# Fitting a minibinder to a helix-turn-helix regulator

How does a small protein hold on to a surface that is partly oily, partly charged and largely made of loops? That was the problem posed by this site on a helix-turn-helix transcriptional regulator from Sphingomonadales. Tryptophans and leucines lay among acids, arginines and exposed backbone, and any polar group that a binder covered would need something to replace its water.

Here is the target, which may be one domain of the full protein: MNADWMRTIERAELREGGKLFLLWSDGTAAELEAPSAKGPVTLGEWGHSLEWADGTELGADSLWLETLTAIGRDDARQFLQWRLANGLSLARAADELGLSRRTVAYYSNGTRPVPKAILLACKGWDASHPKRKAA

And here is the starting minibinder, 89 residues long: SEYYRRVKRRLIREAEEALKELERELKKFRKTVREEEEALLREMESVFKKYKALLEYVKKKPEGKMILLYIQDISYDIVEAIKKIKAAQ

The two are predicted to dock like this:
């Protein structure tokens, strides 16, 4: 099951040179640096994680952020990371930035380039919304 | 974490309540739908089935920031569907 705004892992393979190949639900493919986990990797249920035989687990959300960087989409990575760091749903981020929900989804899932002005707005939002100390 | 488990449980309950309201509104709409509204009815019934299935899916997943955000966006979409049905009537 997949929503228009959700990316999940379809396939993962360990490759030579310590690389991890990922194929995503939208057809995106990338090679990342594999973690220092031991044993074969398996796909977690519904493609939301990767699990190694030694018990290591990586979530799709962190892997998607790395994927965006690896495929040259650091703009989308910065935007999605801003949403996650601040606990902002698509709707709430849209309200905060004065954008449509669809536009926020397209920025987050890499469908559209994120304008520099939007990334600056995210930084400005952070400056006016200081984070509480970690509890 | 226990905090994330508590938040997830609350968000799921809210999404389920919204889904039940959507179901009720669809039942009302189906009884009075006009010919020009049938496409909207089919669209909203598809939305109901999609988010019912998606909600069951996320209920089975471990707690995490992205899962919590997904549940919130499910609720938002369900509420928007309810608004569209009410606006058509």
């Amino acid at each position: 099951m997949n929503a228009d705004w959700m990316r999940t892992i379809e396939r993962a393979e360990l490759r030579e040179g310590g690389k991890l190949f990922l194929l995503w639900s939208d057809g995106t493919a990338a090679e990342l640096e594999a973690p220092s986990a031991k044993g074969p990797v398996t796909l977690g249920e519904w493609g939301h994680s990767l699990e190694w035989a030694d018990g290591t687990e990586l979530g799709a959300d962190s892997l998607w952020l790395e994927t965006l960087t690896a495929i040259g989409r650091d703009d989308a990575r910065q935007f999605l990371q801003w949403r996650l760091a601040n606990g902002l749903s698509l709707a709430r981020a849209a309200d905060e930035l004065g954008l449509s929900r669809r536009t926020v989804a397209y920025y987050s899932n890499g469908t559209r380039p994120v304008p520099k002005a939007i990334l600056l707005a995210c930084k400005g939002w952070d400056a006016s919304h200081p984070k509480r100390k970690a509890a | 974490s226990e905090y994330y488990r508590r938040v997830k449980r609350r968000l799921i309950r809210e999404a389920e309540e919204a889904l039940k309201e959507l179901e009720r509104e669809l039942k009302k709409f189906r009884k009075t739908v006009r010919e020009e509204e049938e496409a909207l009815l089919r669209e909203m019934e598809s939305v109901f089935k999609k988010y019912k299935a998606l909600l069951e899916y996320v209920k089975k997943k471990p707690e995490g920031k992205m899962i919590l955000l997904y549940i919130q966006d499910i609720s938002y979409d369900i509420v928007e569907a309810i608004k569209k049905i009410k606006a058509a009537q």

Every structure and binding outcome here was predicted, and nothing was measured. A script chose each substitution and applied it to the best design so far, which I will call the template.

At the start, the binder's second helix lay against the target's N-terminus, W46 and H48. Its third helix met target W5, the stretch from L84 to A91, and R101.

## The middle of the third helix and the scaffold behind it

Predicted binding with D73S worsened. Binder D73, on the third helix, had rested against target W5 and L90, hydrogen-bonded to the L90 backbone and formed a salt bridge with R101. With serine, the binder could not be placed reliably. A short, neutral side chain presumably could not stand in for the carboxylate, and the starting design remained the template.

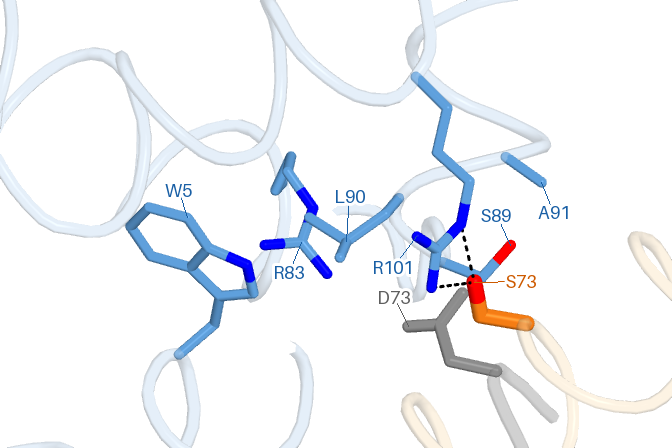
D73S is shown with the old side chain in gray, the new one in orange, and target residues including W5, L90 and R101 in blue. These views use one predicted model apiece and draw its polar contacts as dashes; the description keeps to bonds found in a majority of the models.

L41F yielded a binder predicted to be tighter. Neither leucine nor phenylalanine at this second-helix position kept steady contact with the target. Farther along the binder, though, K50 now met target M1, Y51 met A3, and K60 paired with E45. The larger ring may have adjusted how the binder's helices sat together, but the contacts gave no direct explanation. This candidate became the template.

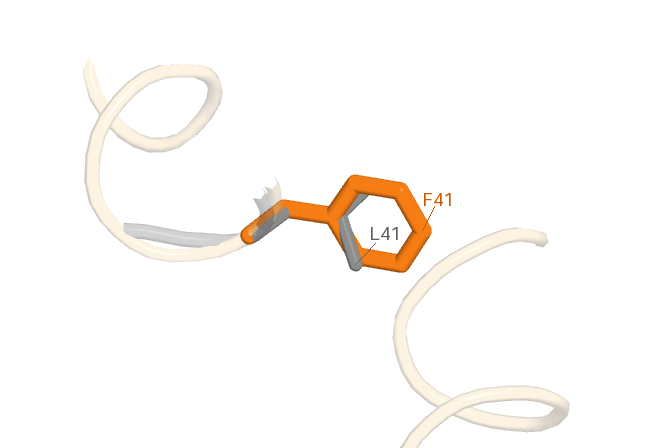
L41F is shown with the old binder laid onto the new pose and no target residue near enough to draw.

The next candidate carried D73W, and modelled binding dropped steeply. In this template, the aspartate had paired with target R83 and R101, bonded to the L90 backbone and touched W5 and S89. Tryptophan left no dependable pose, probably because it removed the charge and put a bulky ring in a closely fitted spot. D73 stayed.

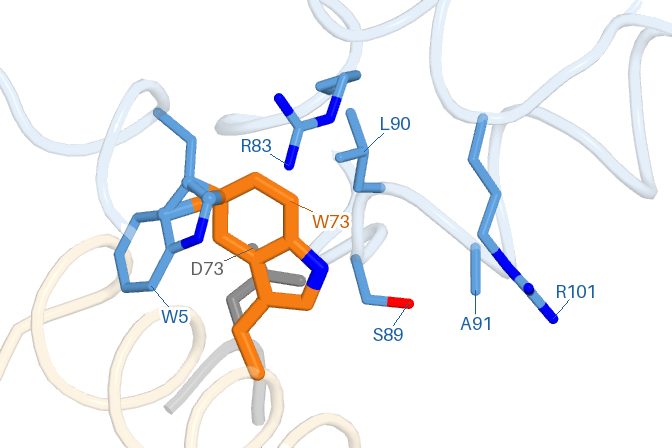
D73W is shown among target W5, R83, S89, L90, A91 and R101.

## The start of the third helix and the edges of the interface

With K65L, predicted binding improved greatly. Binder K65 had only grazed target L84 and A85, whereas leucine settled against L84 and its backbone hydrogen-bonded to target D61. The whole binder shifted, and the contacts gained with L41F disappeared. In exchange, the first helix engaged: binder Y3 reached target N86 and K131, and R10 bonded to the N86 backbone.

My reading is that a compact, oily side chain suited L84 and favored a different seating of the binder. K65L joined L41F in the template.

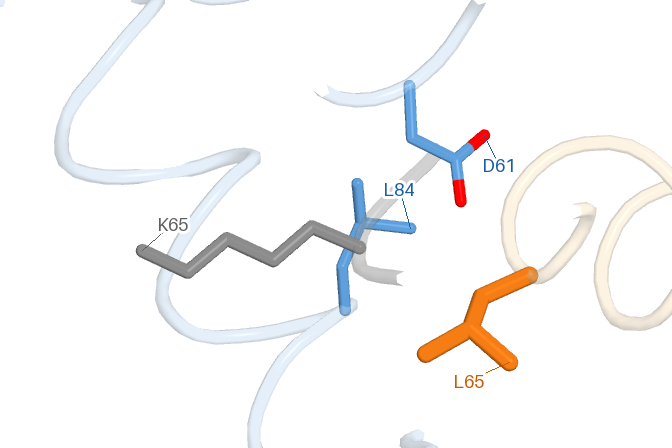
K65L is shown beside target D61 and L84, with the old binder laid onto the new pose.

A53G, applied to that template, gave a tighter binder in the prediction. The alanine, on the second helix, had touched target W46, while glycine made no lasting contact. Elsewhere, binder D77 picked up target N2. Glycine usually costs a helix some stability, so why the gain? Losing the methyl group may have let the surfaces settle together, although the contacts did not establish that. A53G was carried forward too.

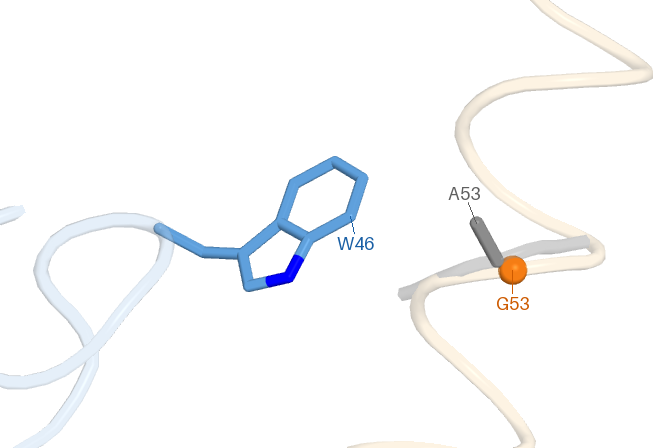
A53G is shown next to target W46.

When E2M was tried, computed binding fell. Binder E2, near the start of the first helix, had lain against target K133, and methionine found no stable partner. Hydrogen bonds from binder Y3 to target N86 and from R10 to the G87 backbone also went, though D73 gained one to the A91 backbone. An acid near a lysine plausibly helped to position this end of the helix, and E2 was retained.

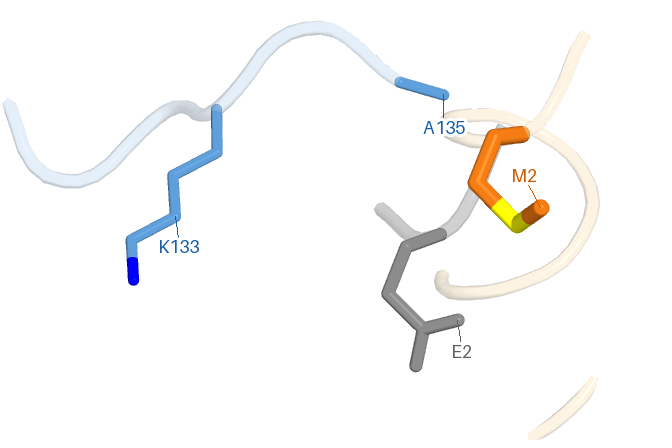
E2M is shown with target K133 and A135.

## The loop and first turn around target D61

Predicted binding with E63S worsened sharply. Binder E63, in the loop before the third helix, had touched target G59 and D61 and hydrogen-bonded to the backbone of D61 and S62 and to the S62 side chain. The serine candidate had no reliable placement. You might have expected relief at removing an acid so close to D61, but the hydrogen bonds apparently outweighed that repulsion. The template was unchanged.

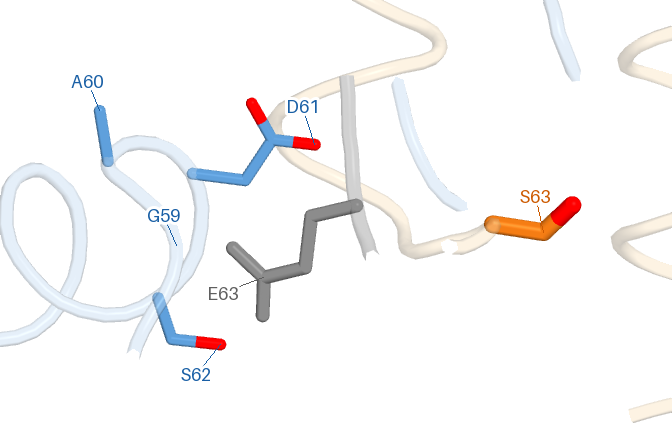
E63S is shown near target G59, A60, D61 and S62, with the variant laid onto the earlier design's pose.

L65K, which restored the original lysine, yielded a far looser binder by prediction. The contact with target L84 and the backbone bond to D61 both vanished, and the pose moved. Binder D73 regained its salt bridge with target R101, but Y3 and R10 let go of N86. This reversal supported the idea that leucine helped set the binder's position, and leucine stayed.

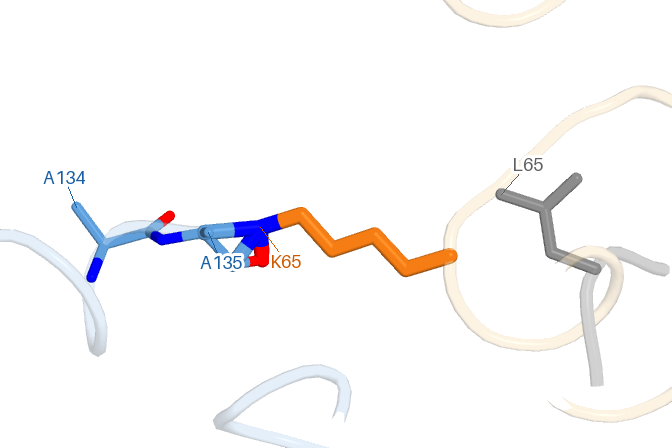
L65K is shown with target A134 and A135, with the old binder laid onto the new pose.

Then came M66F, and modelled binding declined. Binder M66 had nestled among target W5, A60, D61, W64 and L84. Phenylalanine kept W5, L84 and the backbone bond to D61, but traded A60 and W64 for the target's own L65 and L80. Both side chains are hydrophobic, so shape was the likelier issue: a flexible chain can follow a hollow that a rigid ring cannot. The template kept methionine.

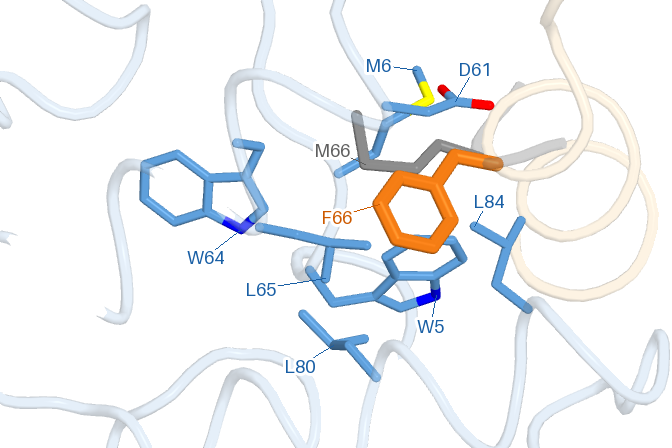
M66F is shown among target residues including W5, W64, L65, L80 and L84.

With I67A, predicted binding became much worse. Binder I67 had leaned on target M6 and H48, and alanine held neither. The binder shifted, gaining contacts from D73 and D77 to target W5 while losing the first helix's bonds to N86. The isoleucine seemed to act as a prop for the template's pose, and it remained.

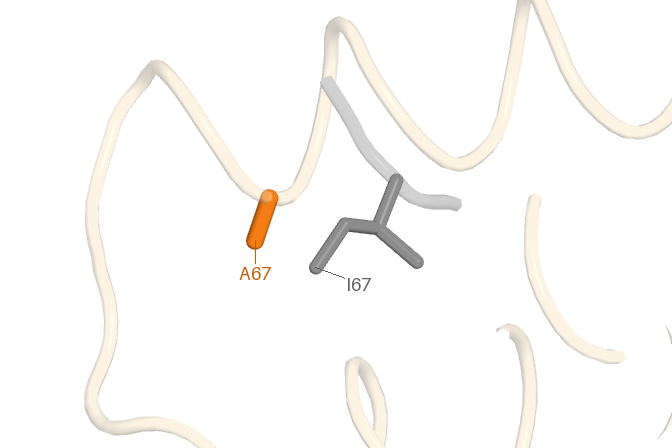
I67A is shown with the old binder laid onto the new pose and no target residue within drawing range.

## The surface around target W5

D73E produced a binder predicted to be looser. The aspartate had hydrogen-bonded to target W5 and the L90 backbone and paired with R83, and glutamate preserved those interactions. However, the backbone bond to target R101 went, binder L69 lost target L84 and G87, and binder Y70 lost W5. The extra methylene may have nudged the helix away. Taken with serine and tryptophan, this suggested that both charge and length mattered, and D73 stayed.

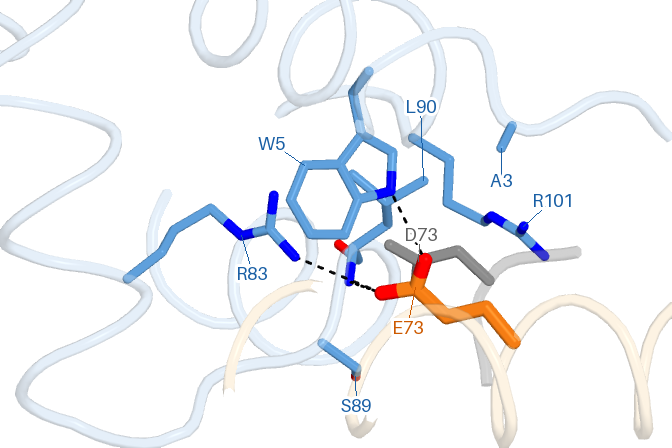
D73E is shown with target residues including W5, R83, L90 and R101.

Y70T was tried, and computed binding fell a long way. Binder Y70 had spread its ring across target A3, W5 and M6 and hydrogen-bonded to the A3 backbone. With threonine, no trustworthy pose emerged. Threonine also has a hydroxyl, but it probably lacked the reach and broad surface to cover this loop. Tyrosine was kept.

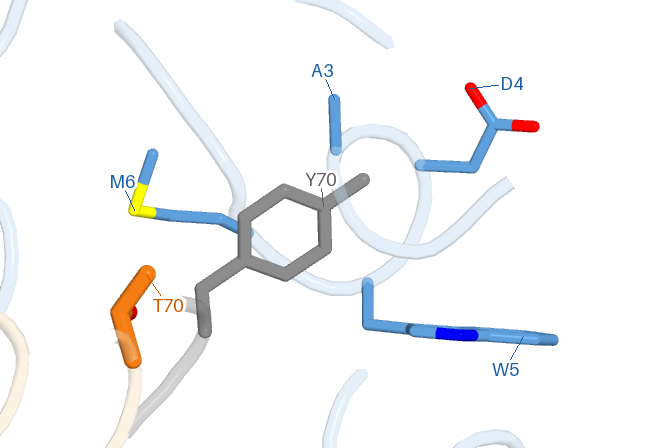
Y70T is shown against target A3, D4, W5 and M6.

## Either side of the binder's connecting loop

Predicted binding with L65Y deteriorated badly. Where leucine had fitted against target L84 and made its backbone bond to D61, tyrosine left the binder's position uncertain. Since lysine had also fared poorly, I infer a preference for a moderately sized aliphatic group over a long charged chain or a large polar ring. The template kept L65.

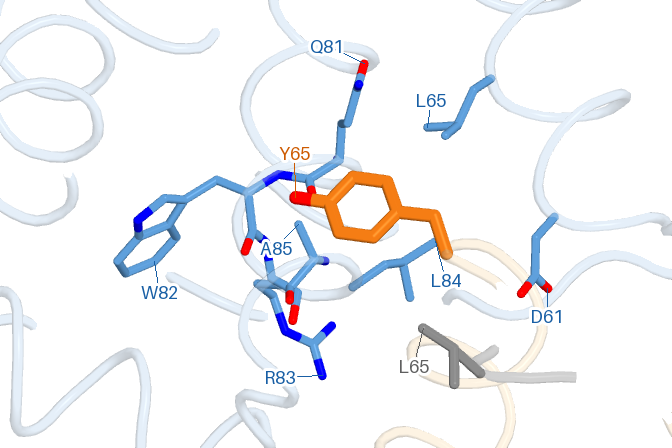
L65Y is shown near target residues including D61, R83, L84 and A85, with the variant laid onto the earlier design's pose.

K61Q yielded a much looser binder in the model. Binder K61, in the loop, had formed salt bridges with target E51 and E57, and the glutamine candidate could not be seated with confidence. Glutamine can donate hydrogen bonds but carries no charge, which suggested that this acidic patch needed a positive partner. Lysine stayed.

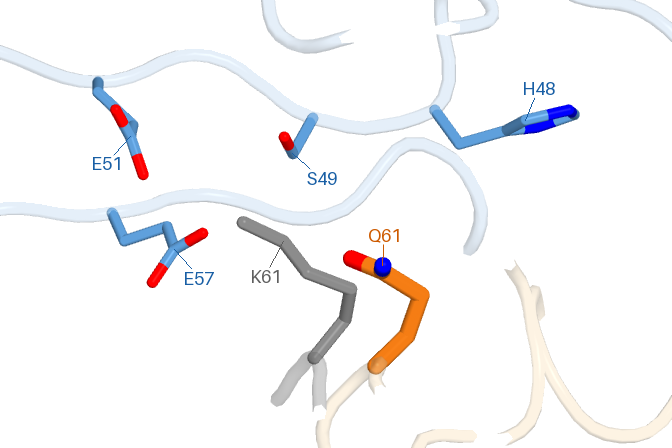
K61Q is shown with target H48, S49, E51 and E57, with the variant laid onto the earlier design's pose.

## The third helix between the target's N-terminus and R101

Another candidate carried D77S, and modelled binding dropped. Binder D77 had touched target M1 and N2, bonded to the backbone of N2 and A3, and paired with R101. Serine sustained none of this, and binder Y70 lost its own bond to A3. The carboxylate appeared to link the target's N-terminus with its arginine, and it was retained.

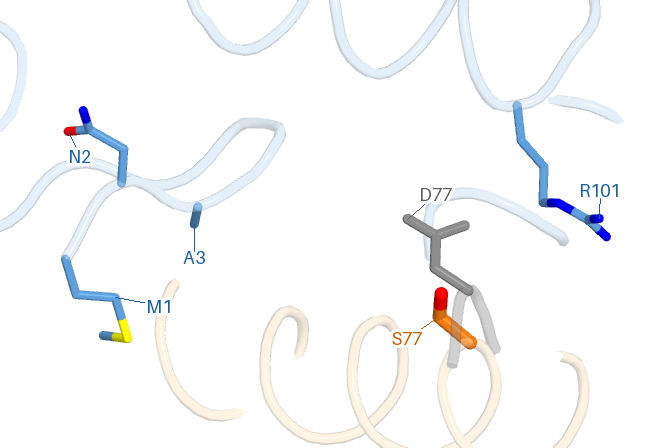
D77S is shown with target M1, N2, A3 and R101.

With L69Y, predicted binding worsened greatly. Binder L69 had sat against target W5, L84, G87 and L88. Tyrosine added S89 and hydrogen bonds to the G87 and L88 backbone, but gave up W5. Binder M66 lost W5 as well, and Y70 lost its bond to A3. The new hydrogen bonds evidently did not repay the disturbed packing, so leucine remained.

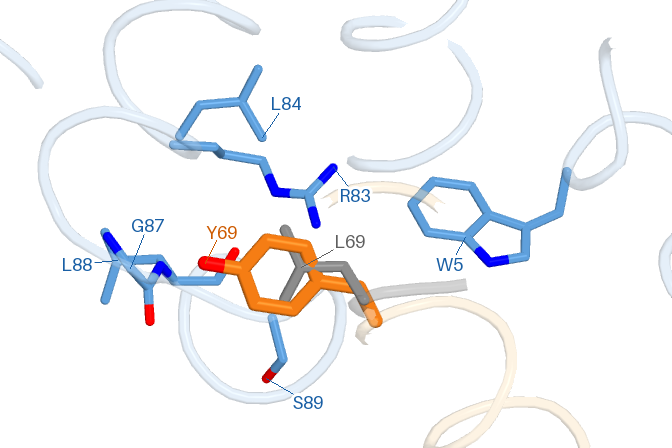
L69Y is shown among target W5, R83, L84, G87, L88 and S89.

Y76M gave a binder expected to hold the target more loosely. Binder Y76 had lain against target R101, whereas methionine touched A91. Binder D73 gained contacts with target S89 and A91, but M66 lost W5 and the first helix lost its bonds from Y3 to N86 and R10 to G87. An aromatic ring is a good partner for arginine's flat guanidinium group, which may explain the preference. Y76 stayed.

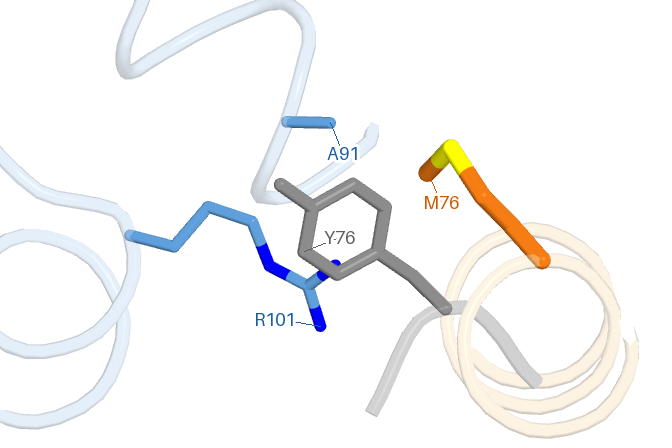
Y76M is shown beside target A91 and R101.

## The interface as a whole

The best design carried L41F, A53G and K65L. It was predicted to bind far better than the start, with a confidently modelled interface.

Here is its sequence: SEYYRRVKRRLIREAEEALKELERELKKFRKTVREEEEALFREMESVFKKYKGLLEYVKKKPEGLMILLYIQDISYDIVEAIKKIKAAQ

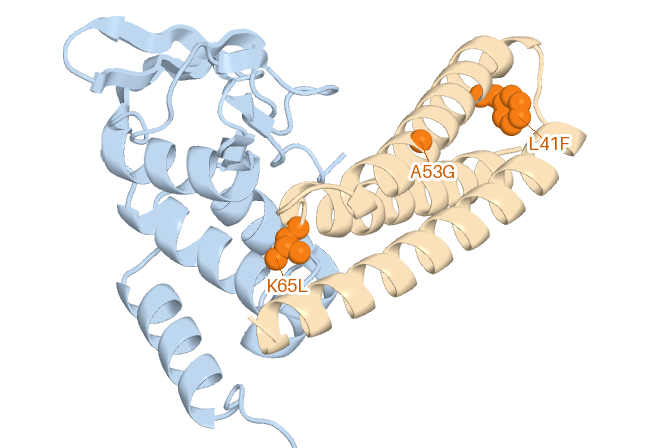
The final complex is shown with the target in pale blue, the binder in pale orange and the side chains that differ from the start as orange spheres.

So what did this target want? The predictions favored a third helix with a closely fitted hydrophobic face: leucines at 65 and 69 against target L84, flexible M66 beside W5 and W64, I67 against M6 and H48, and the Y70 ring across the N-terminal loop.

Around that face, they favored matched polar partners. Binder D73 and D77 served the target's arginines and exposed backbone, with aromatic Y76 beside R101. In the binder's loop, positive K61 faced target E51 and E57, and E63 reached the backbone at D61 and S62. On the first helix, an acid at 2 was preferred beside target K133, while Y3 and R10 met N86. Phenylalanine at 41 and glycine at 53 helped without steady target contact, for reasons that remained unclear.

The predictions argued against neutralizing those charges, lengthening the acid at 73, shrinking the side chains at 67 or 70, putting lysine at 65, and placing aromatic rings at 65, 66, 69 or 73. At this site, they favored side chains with the right length and shape as well as the right chemistry.